Our target was an NTF2 domain-containing protein from rosids. The binding site was a largely helical surface, mixing hydrophobic and polar side chains and bordered by loops and strands.

The target sequence was: MAASIPEAPIPPPDVVGNAFVHQYYLILHQSPELVHRFYQDDSKLGRPEEGGIMSTTTTMHAINEKILSLGYGEFRAEITTVDSQESYDGGVLVLVTGYLTGNDNVRQKFTQSFFLAPQDKGYFVLNDVFRYVDDAKLQNGNLMLSIVLKVQPLLTRVRDG

We began with this 81-residue minibinder: MLEEYLKKFTKEEAIEVLIFLFLEDDEASKKLIERIAKYYGIEDVEEAIEEFEKSEEPKFSLNVELYEAILEAKEFLKEQQ

Predicted starting complex, target first:
């Protein structure tokens, strides 16, 4: 049996998450046409649609089209927190909170979850779920009205169990 | 000791890092771009980045070990200011 070659130490989850977040949001603002290169064809990109329904986009090509349609190059990110945990099969779960600020200087609070799956010498984004915290601000709506709408529809839709 | 770390990585991984350094556009990043390009024999960094951007196959590797080595080298250069 051939002897194994020693491998480099696996980085701590926080190191992985912080490195990823720095690179991801830099590309998102500066070169959004490259953001899909963080993903693979089996990746799932989740984004809220009108009405609060989460859409899921898959394949690198469709993810690229979706990201470009969202105009992220017009926004800059201010990252408030990054939390990372080692997860199943060597993956890293990353939770981000922060603000996206457009050219109108309106700050929109967001949260975004990533699952970073291992690949040969690094990671790729397997799952990506994004939400604005206060959706009414994006619609120029009443903040109190937005909170009421989100709570009422979600809490009254309990499946039989 | 940047060049010691560069031995562990491929030219393709280096181009990925050059993209990130190019976008950060500070003095330390510019010096690192020159050293990395020299090590891998990249004569025209902007051309190499442009070819990556036109290609549909290269994916970001997210090689955290390389990224950390680059950040450490960048901090060292800033301290010699």

Nothing here was measured in an experiment; all structures and binding effects were computational predictions. At each step, mutations were made in the best binder so far, which I'll call the template.

We started with S61P, which, taken on its own, appeared to disfavor binding in the prediction. Binder S61 sat in a loop, its backbone hydrogen-bonded to target Q119 and Y123. Proline kept the Y123 bond, but both it and neighboring binder F60 lost their bonds to Q119. Proline has no amide hydrogen and restricts the backbone, which probably suited this stretch poorly.

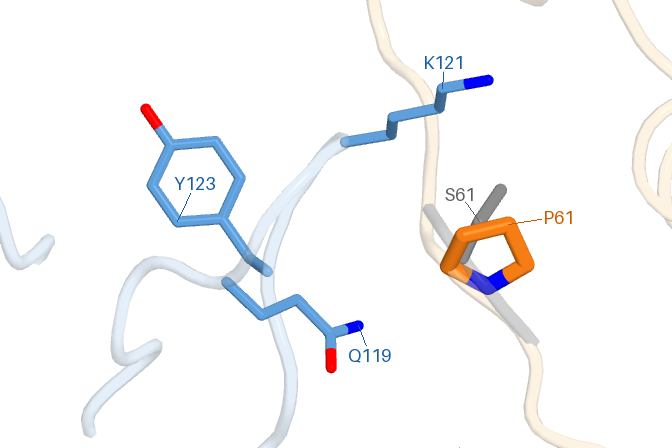
S61P is shown near target Q119, K121 and Y123, with the old side chain gray, the new one orange and target residues blue. Each close-up shows one of several predicted models, with close polar atoms joined by dashes; some don't hold up in repeat predictions, and the text doesn't count them.

Next, F20I+F52I+S55R+E68M in the binder was expected to lower affinity. In helix 2, I20 still lay against target Q23 and I27 but traded F38 for L26. Binder positions 52 and 55 lost their backbone hydrogen bonds to target R37, while M68 kept the contact with target V15. Shorter reach at 20 and a looser hold on R37 were both plausible causes.

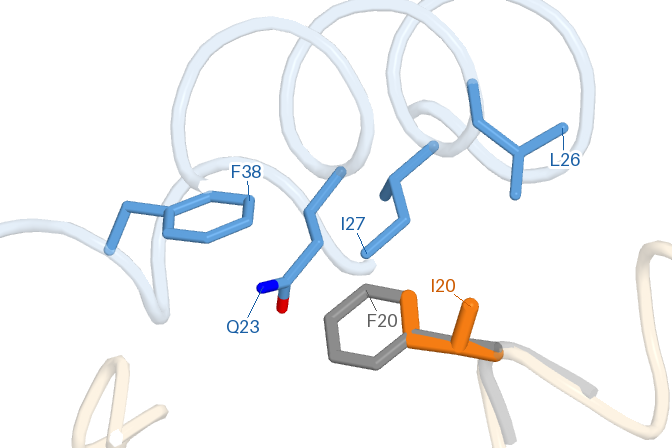
F20I is shown with target Q23, L26, I27 and F38.

The L62P variant was predicted to be a far worse binder than the template. The binder's loop leucine had nestled against target F20, F38 and Y123; with proline, no reliable bound arrangement emerged. Proline presumably both underfilled this aromatic patch and distorted the loop.

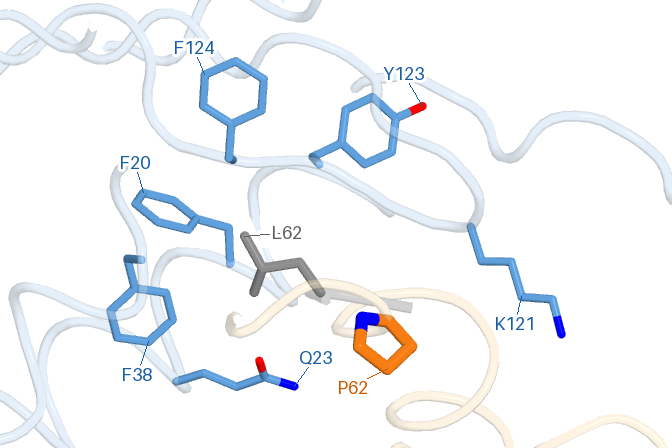
L62P, laid onto the earlier design's pose, is shown with target F20, Q23, F38, K121, Y123 and F124.

For E53H+S55T+F60A+L62F, the computed call was sharply weakened binding, and the binder could not be placed with confidence. Binder E53, S55 and F60 had all made backbone hydrogen bonds to target R37, and F60 had rested against target I27, L34, R37 and F38. Alanine removed that ring, while phenylalanine at 62 may have crowded its niche, but neither effect was isolated.

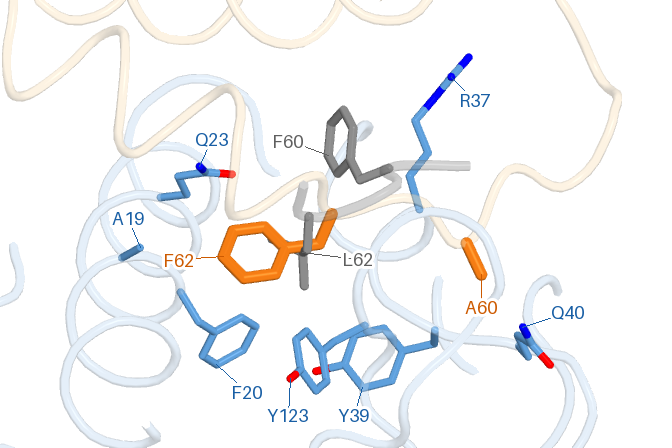
L62F and F60A are shown with target A19, F20, Q23, R37, Y39, Q40 and Y123.

Modelled binding strength for E13H+E24A+S55F+E68S seemed lower than the template's. Alanine could not make binder E24's hydrogen bond to target H22, and both F55 and the unchanged binder P58 lost their bonds to target R37. S68 only grazed target V15, and position 13 remained marginal to target K121. Several small losses may have added up.

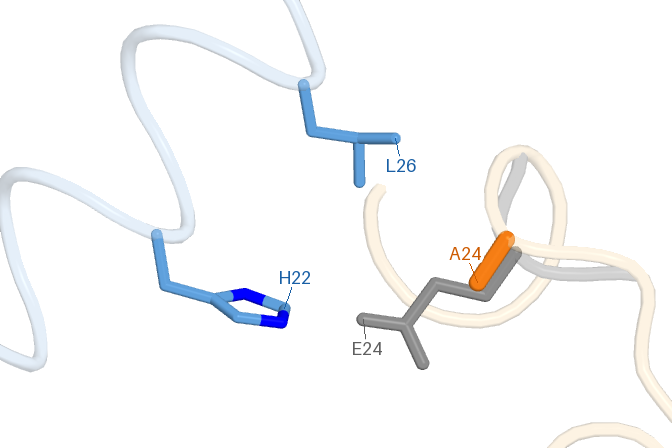
E24A is shown with target H22 and L26.

Taken together, L23Q+E24L+F60I+S61Q appeared to disfavor binding in the model. Binder Q23 gained a hydrogen bond to target S31, but L24 gave up the one to target H22, leaning on L26 instead. The smaller I60 no longer reached target I27 or L34, and positions 60 and 61 both let go of target Q119. The new bond apparently could not offset these losses.

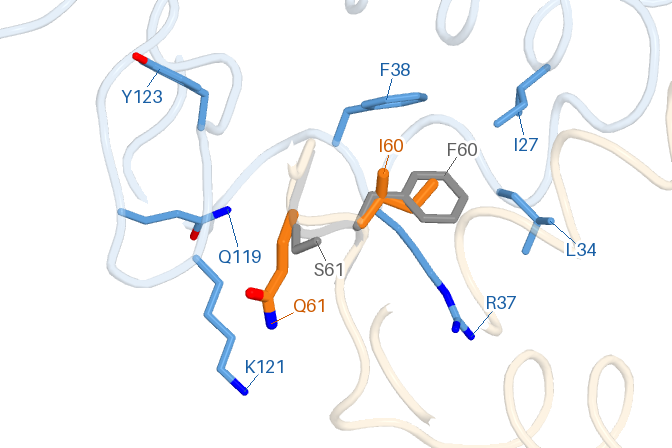
F60I and S61Q are shown with target I27, L34, R37, F38, Q119, K121 and Y123.

F20T in the binder was expected to lower affinity. The phenylalanine had lain across target Q23, I27 and F38, whereas the small, polar threonine merely brushed H22, Q23 and L26. Although other binder residues picked up contacts, this surface seemed to need a large hydrophobic group.

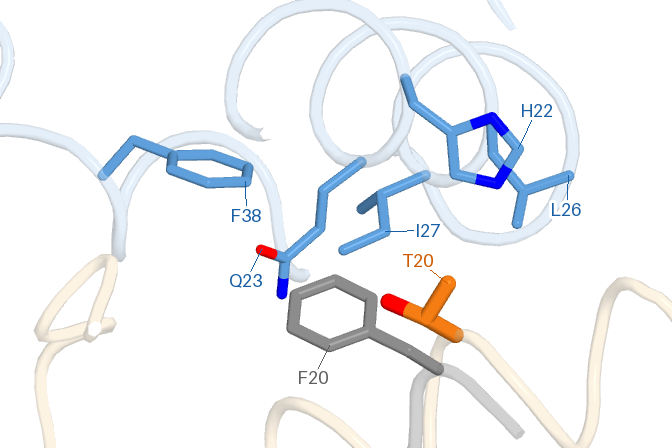
F20T is shown with target H22, Q23, L26, I27 and F38.

Against this target, P58Y was predicted to bind far worse than the template. Binder P58, in the loop, had offered a backbone hydrogen bond to target R37, and the variant had no dependable docked position. A bulky ring may not have fit here, though the contacts could not establish that.

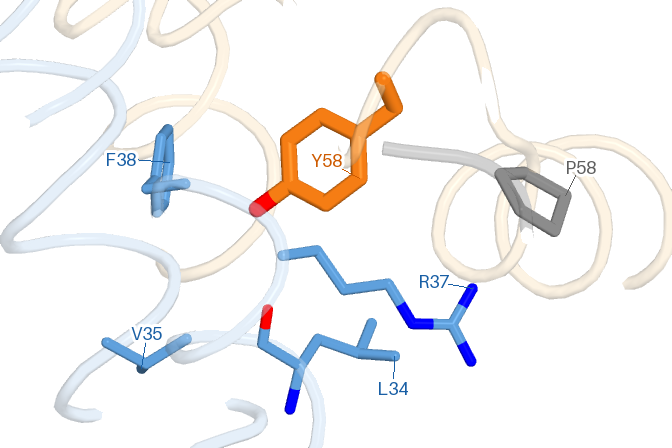
P58Y, laid onto the earlier design's pose, is shown with target L34, V35, R37 and F38.

For E24D+F52L+K59R+E68Y, the computed call was weakened binding. The shorter D24 lost the hydrogen bond to target H22, and L52 kept its backbone bond to target R37 but no longer packed against it. Binder F60 also slipped off target I27. R59 added target Q40 to its M60 contact and Y68 stayed on target V15, so the losses elsewhere were likelier explanations.

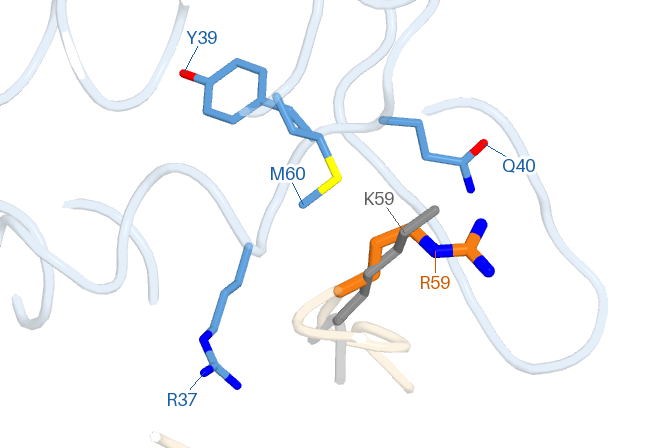
K59R is shown with target R37, Y39, Q40 and M60.

Modelled binding strength for Y5K+E53L+E57D+P58I seemed higher than the template's. Binder E53, in helix 4, had sat near target E33, like charge against like. Leucine removed that pairing and packed against target R37 as well as L34. I58 preserved the backbone bond to R37, so proline was not essential there. Positions 5 and 57 made no lasting contact, and binder F60 lost target I27. Relief of repulsion was a reasonable explanation, though no mutation was tested separately. This variant became the template.

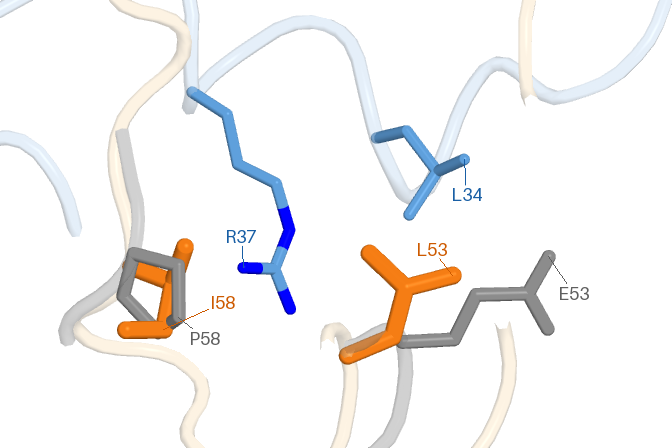
E53L and P58I are shown with target L34 and R37.

Taken on its own, F9Y appeared binding-neutral in the prediction. Neither ring at this binder loop position engaged the target consistently, so the added hydroxyl presumably had little to act on. We kept the template.

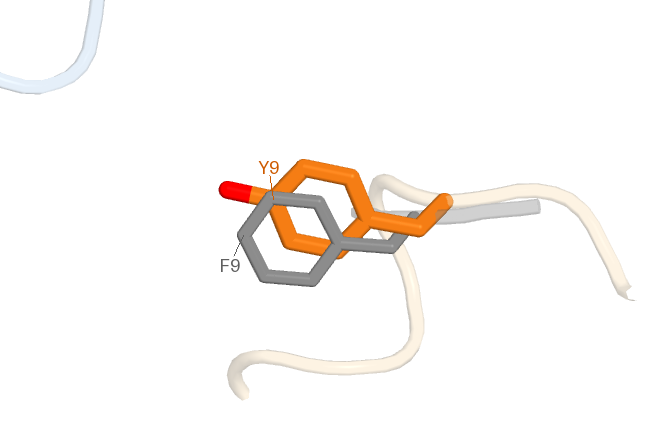
F9Y is shown with no target residue close enough to be drawn.

E68Y in the binder was expected to leave affinity about intact. Glutamate and tyrosine both rested on target V15 from helix 5, suggesting that this contact was undemanding about side-chain chemistry. The mutation was not carried forward.

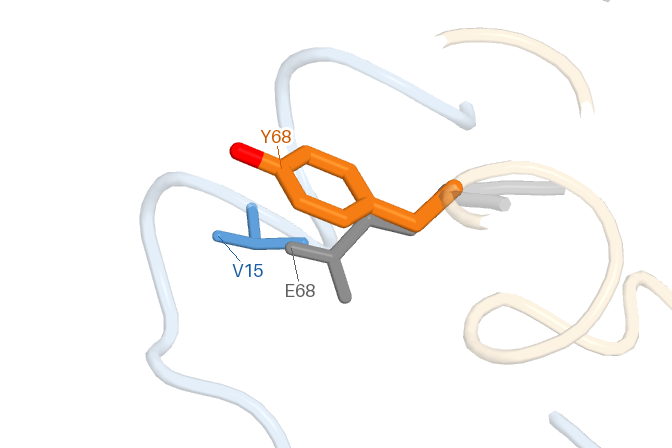
E68Y is shown with target V15.

The L71Q variant was predicted to be a better binder than the template. In binder helix 5, leucine had packed against target A19 and H22, while glutamine only skimmed H22. A polar group may have suited this spot, but the contacts themselves did not explain the gain. L71Q joined the template.

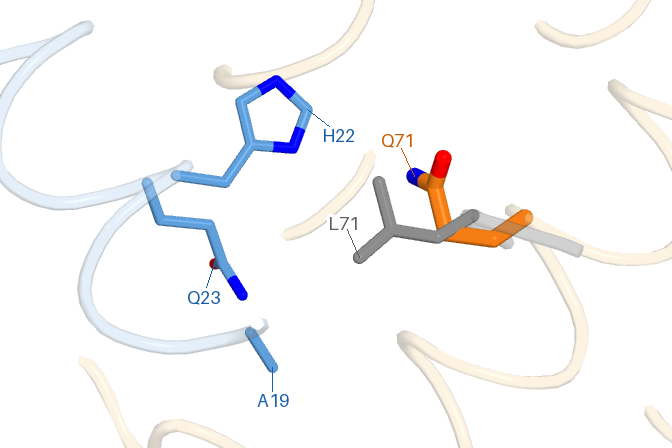
L71Q is shown with target A19, H22 and Q23.

We then returned to S61P, and on this template the computed call was greatly weakened binding. Again, binder positions 60 and 61 lost their hydrogen bonds to target Q119 while the Y123 bond survived. This time binder L62 also came away from target F38, which might account for the larger penalty.

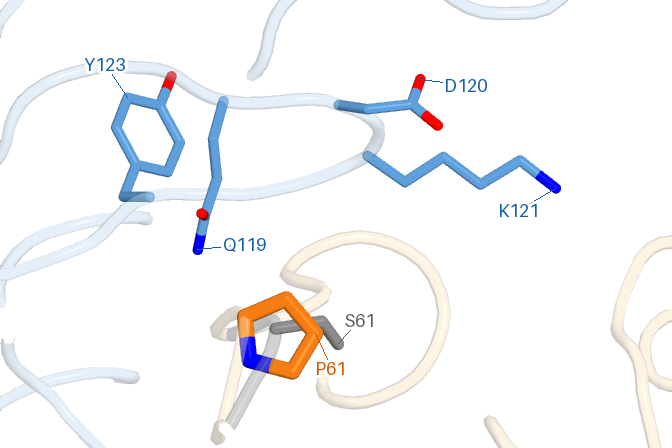
S61P is shown with target Q119, D120, K121 and Y123.

Modelled binding strength for E13R+L53Q+K59R+E68Q seemed about level with the template's. R13 forfeited the salt bridge that binder E13 now made with target K121. Q53 kept target L34 and the backbone bond to R37, though not the R37 packing, and Q68 stayed on target V15. Meanwhile, binder R59 gained a hydrogen bond to target Q119, and binder F52 a backbone bond to R37. Gains and losses may have cancelled, and the template stood.

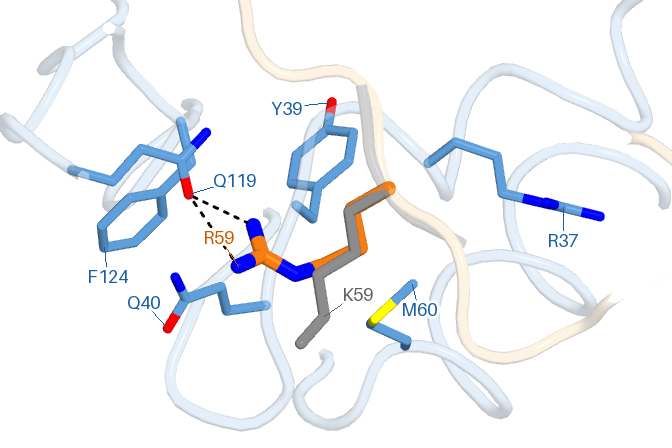
K59R is shown with target R37, Y39, Q40, M60, Q119 and F124.

The best design overall therefore carried Y5K+E53L+E57D+P58I+L71Q. It was predicted to bind far better than the starting design, with a confidently modelled interface.

Its sequence was: MLEEKLKKFTKEEAIEVLIFLFLEDDEASKKLIERIAKYYGIEDVEEAIEEFLKSEDIKFSLNVELYEAIQEAKEFLKEQQ

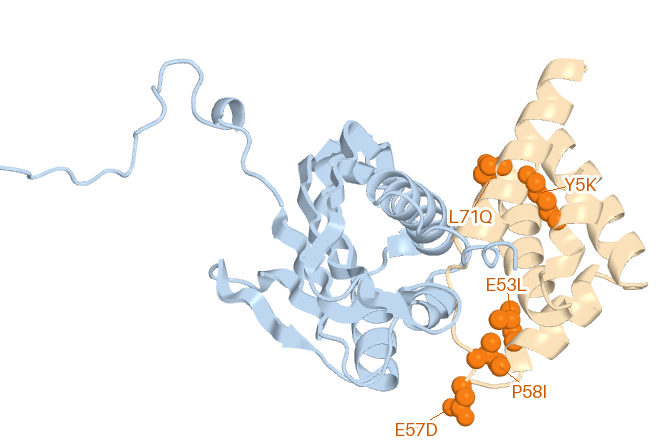
The whole final complex is shown with the target pale blue, the binder pale orange and side chains that differ from the start as orange spheres.

So what did this target want? The predictions favored a binder loop whose backbone could hydrogen-bond to target R37, Q119 and Y123, with serine rather than proline at 61. They favored large hydrophobic side chains over the patch around target F38: binder F20 and L62, each supported by a single mutation, and probably F60, which changed only alongside others.

Around that core, the predictions leaned toward glutamate at binder 24, long enough to reach target H22, and an uncharged residue at 53, near target E33, though both inferences came from combined mutations. Glutamine was preferred to leucine at 71, and positions 9 and 68 tolerated tyrosine. Binder L23, V64 and Y67 supplied further packing but were never tested alone. The changes to avoid, by these predictions, were proline at 61 or 62, tyrosine at 58, and a small polar residue at 20.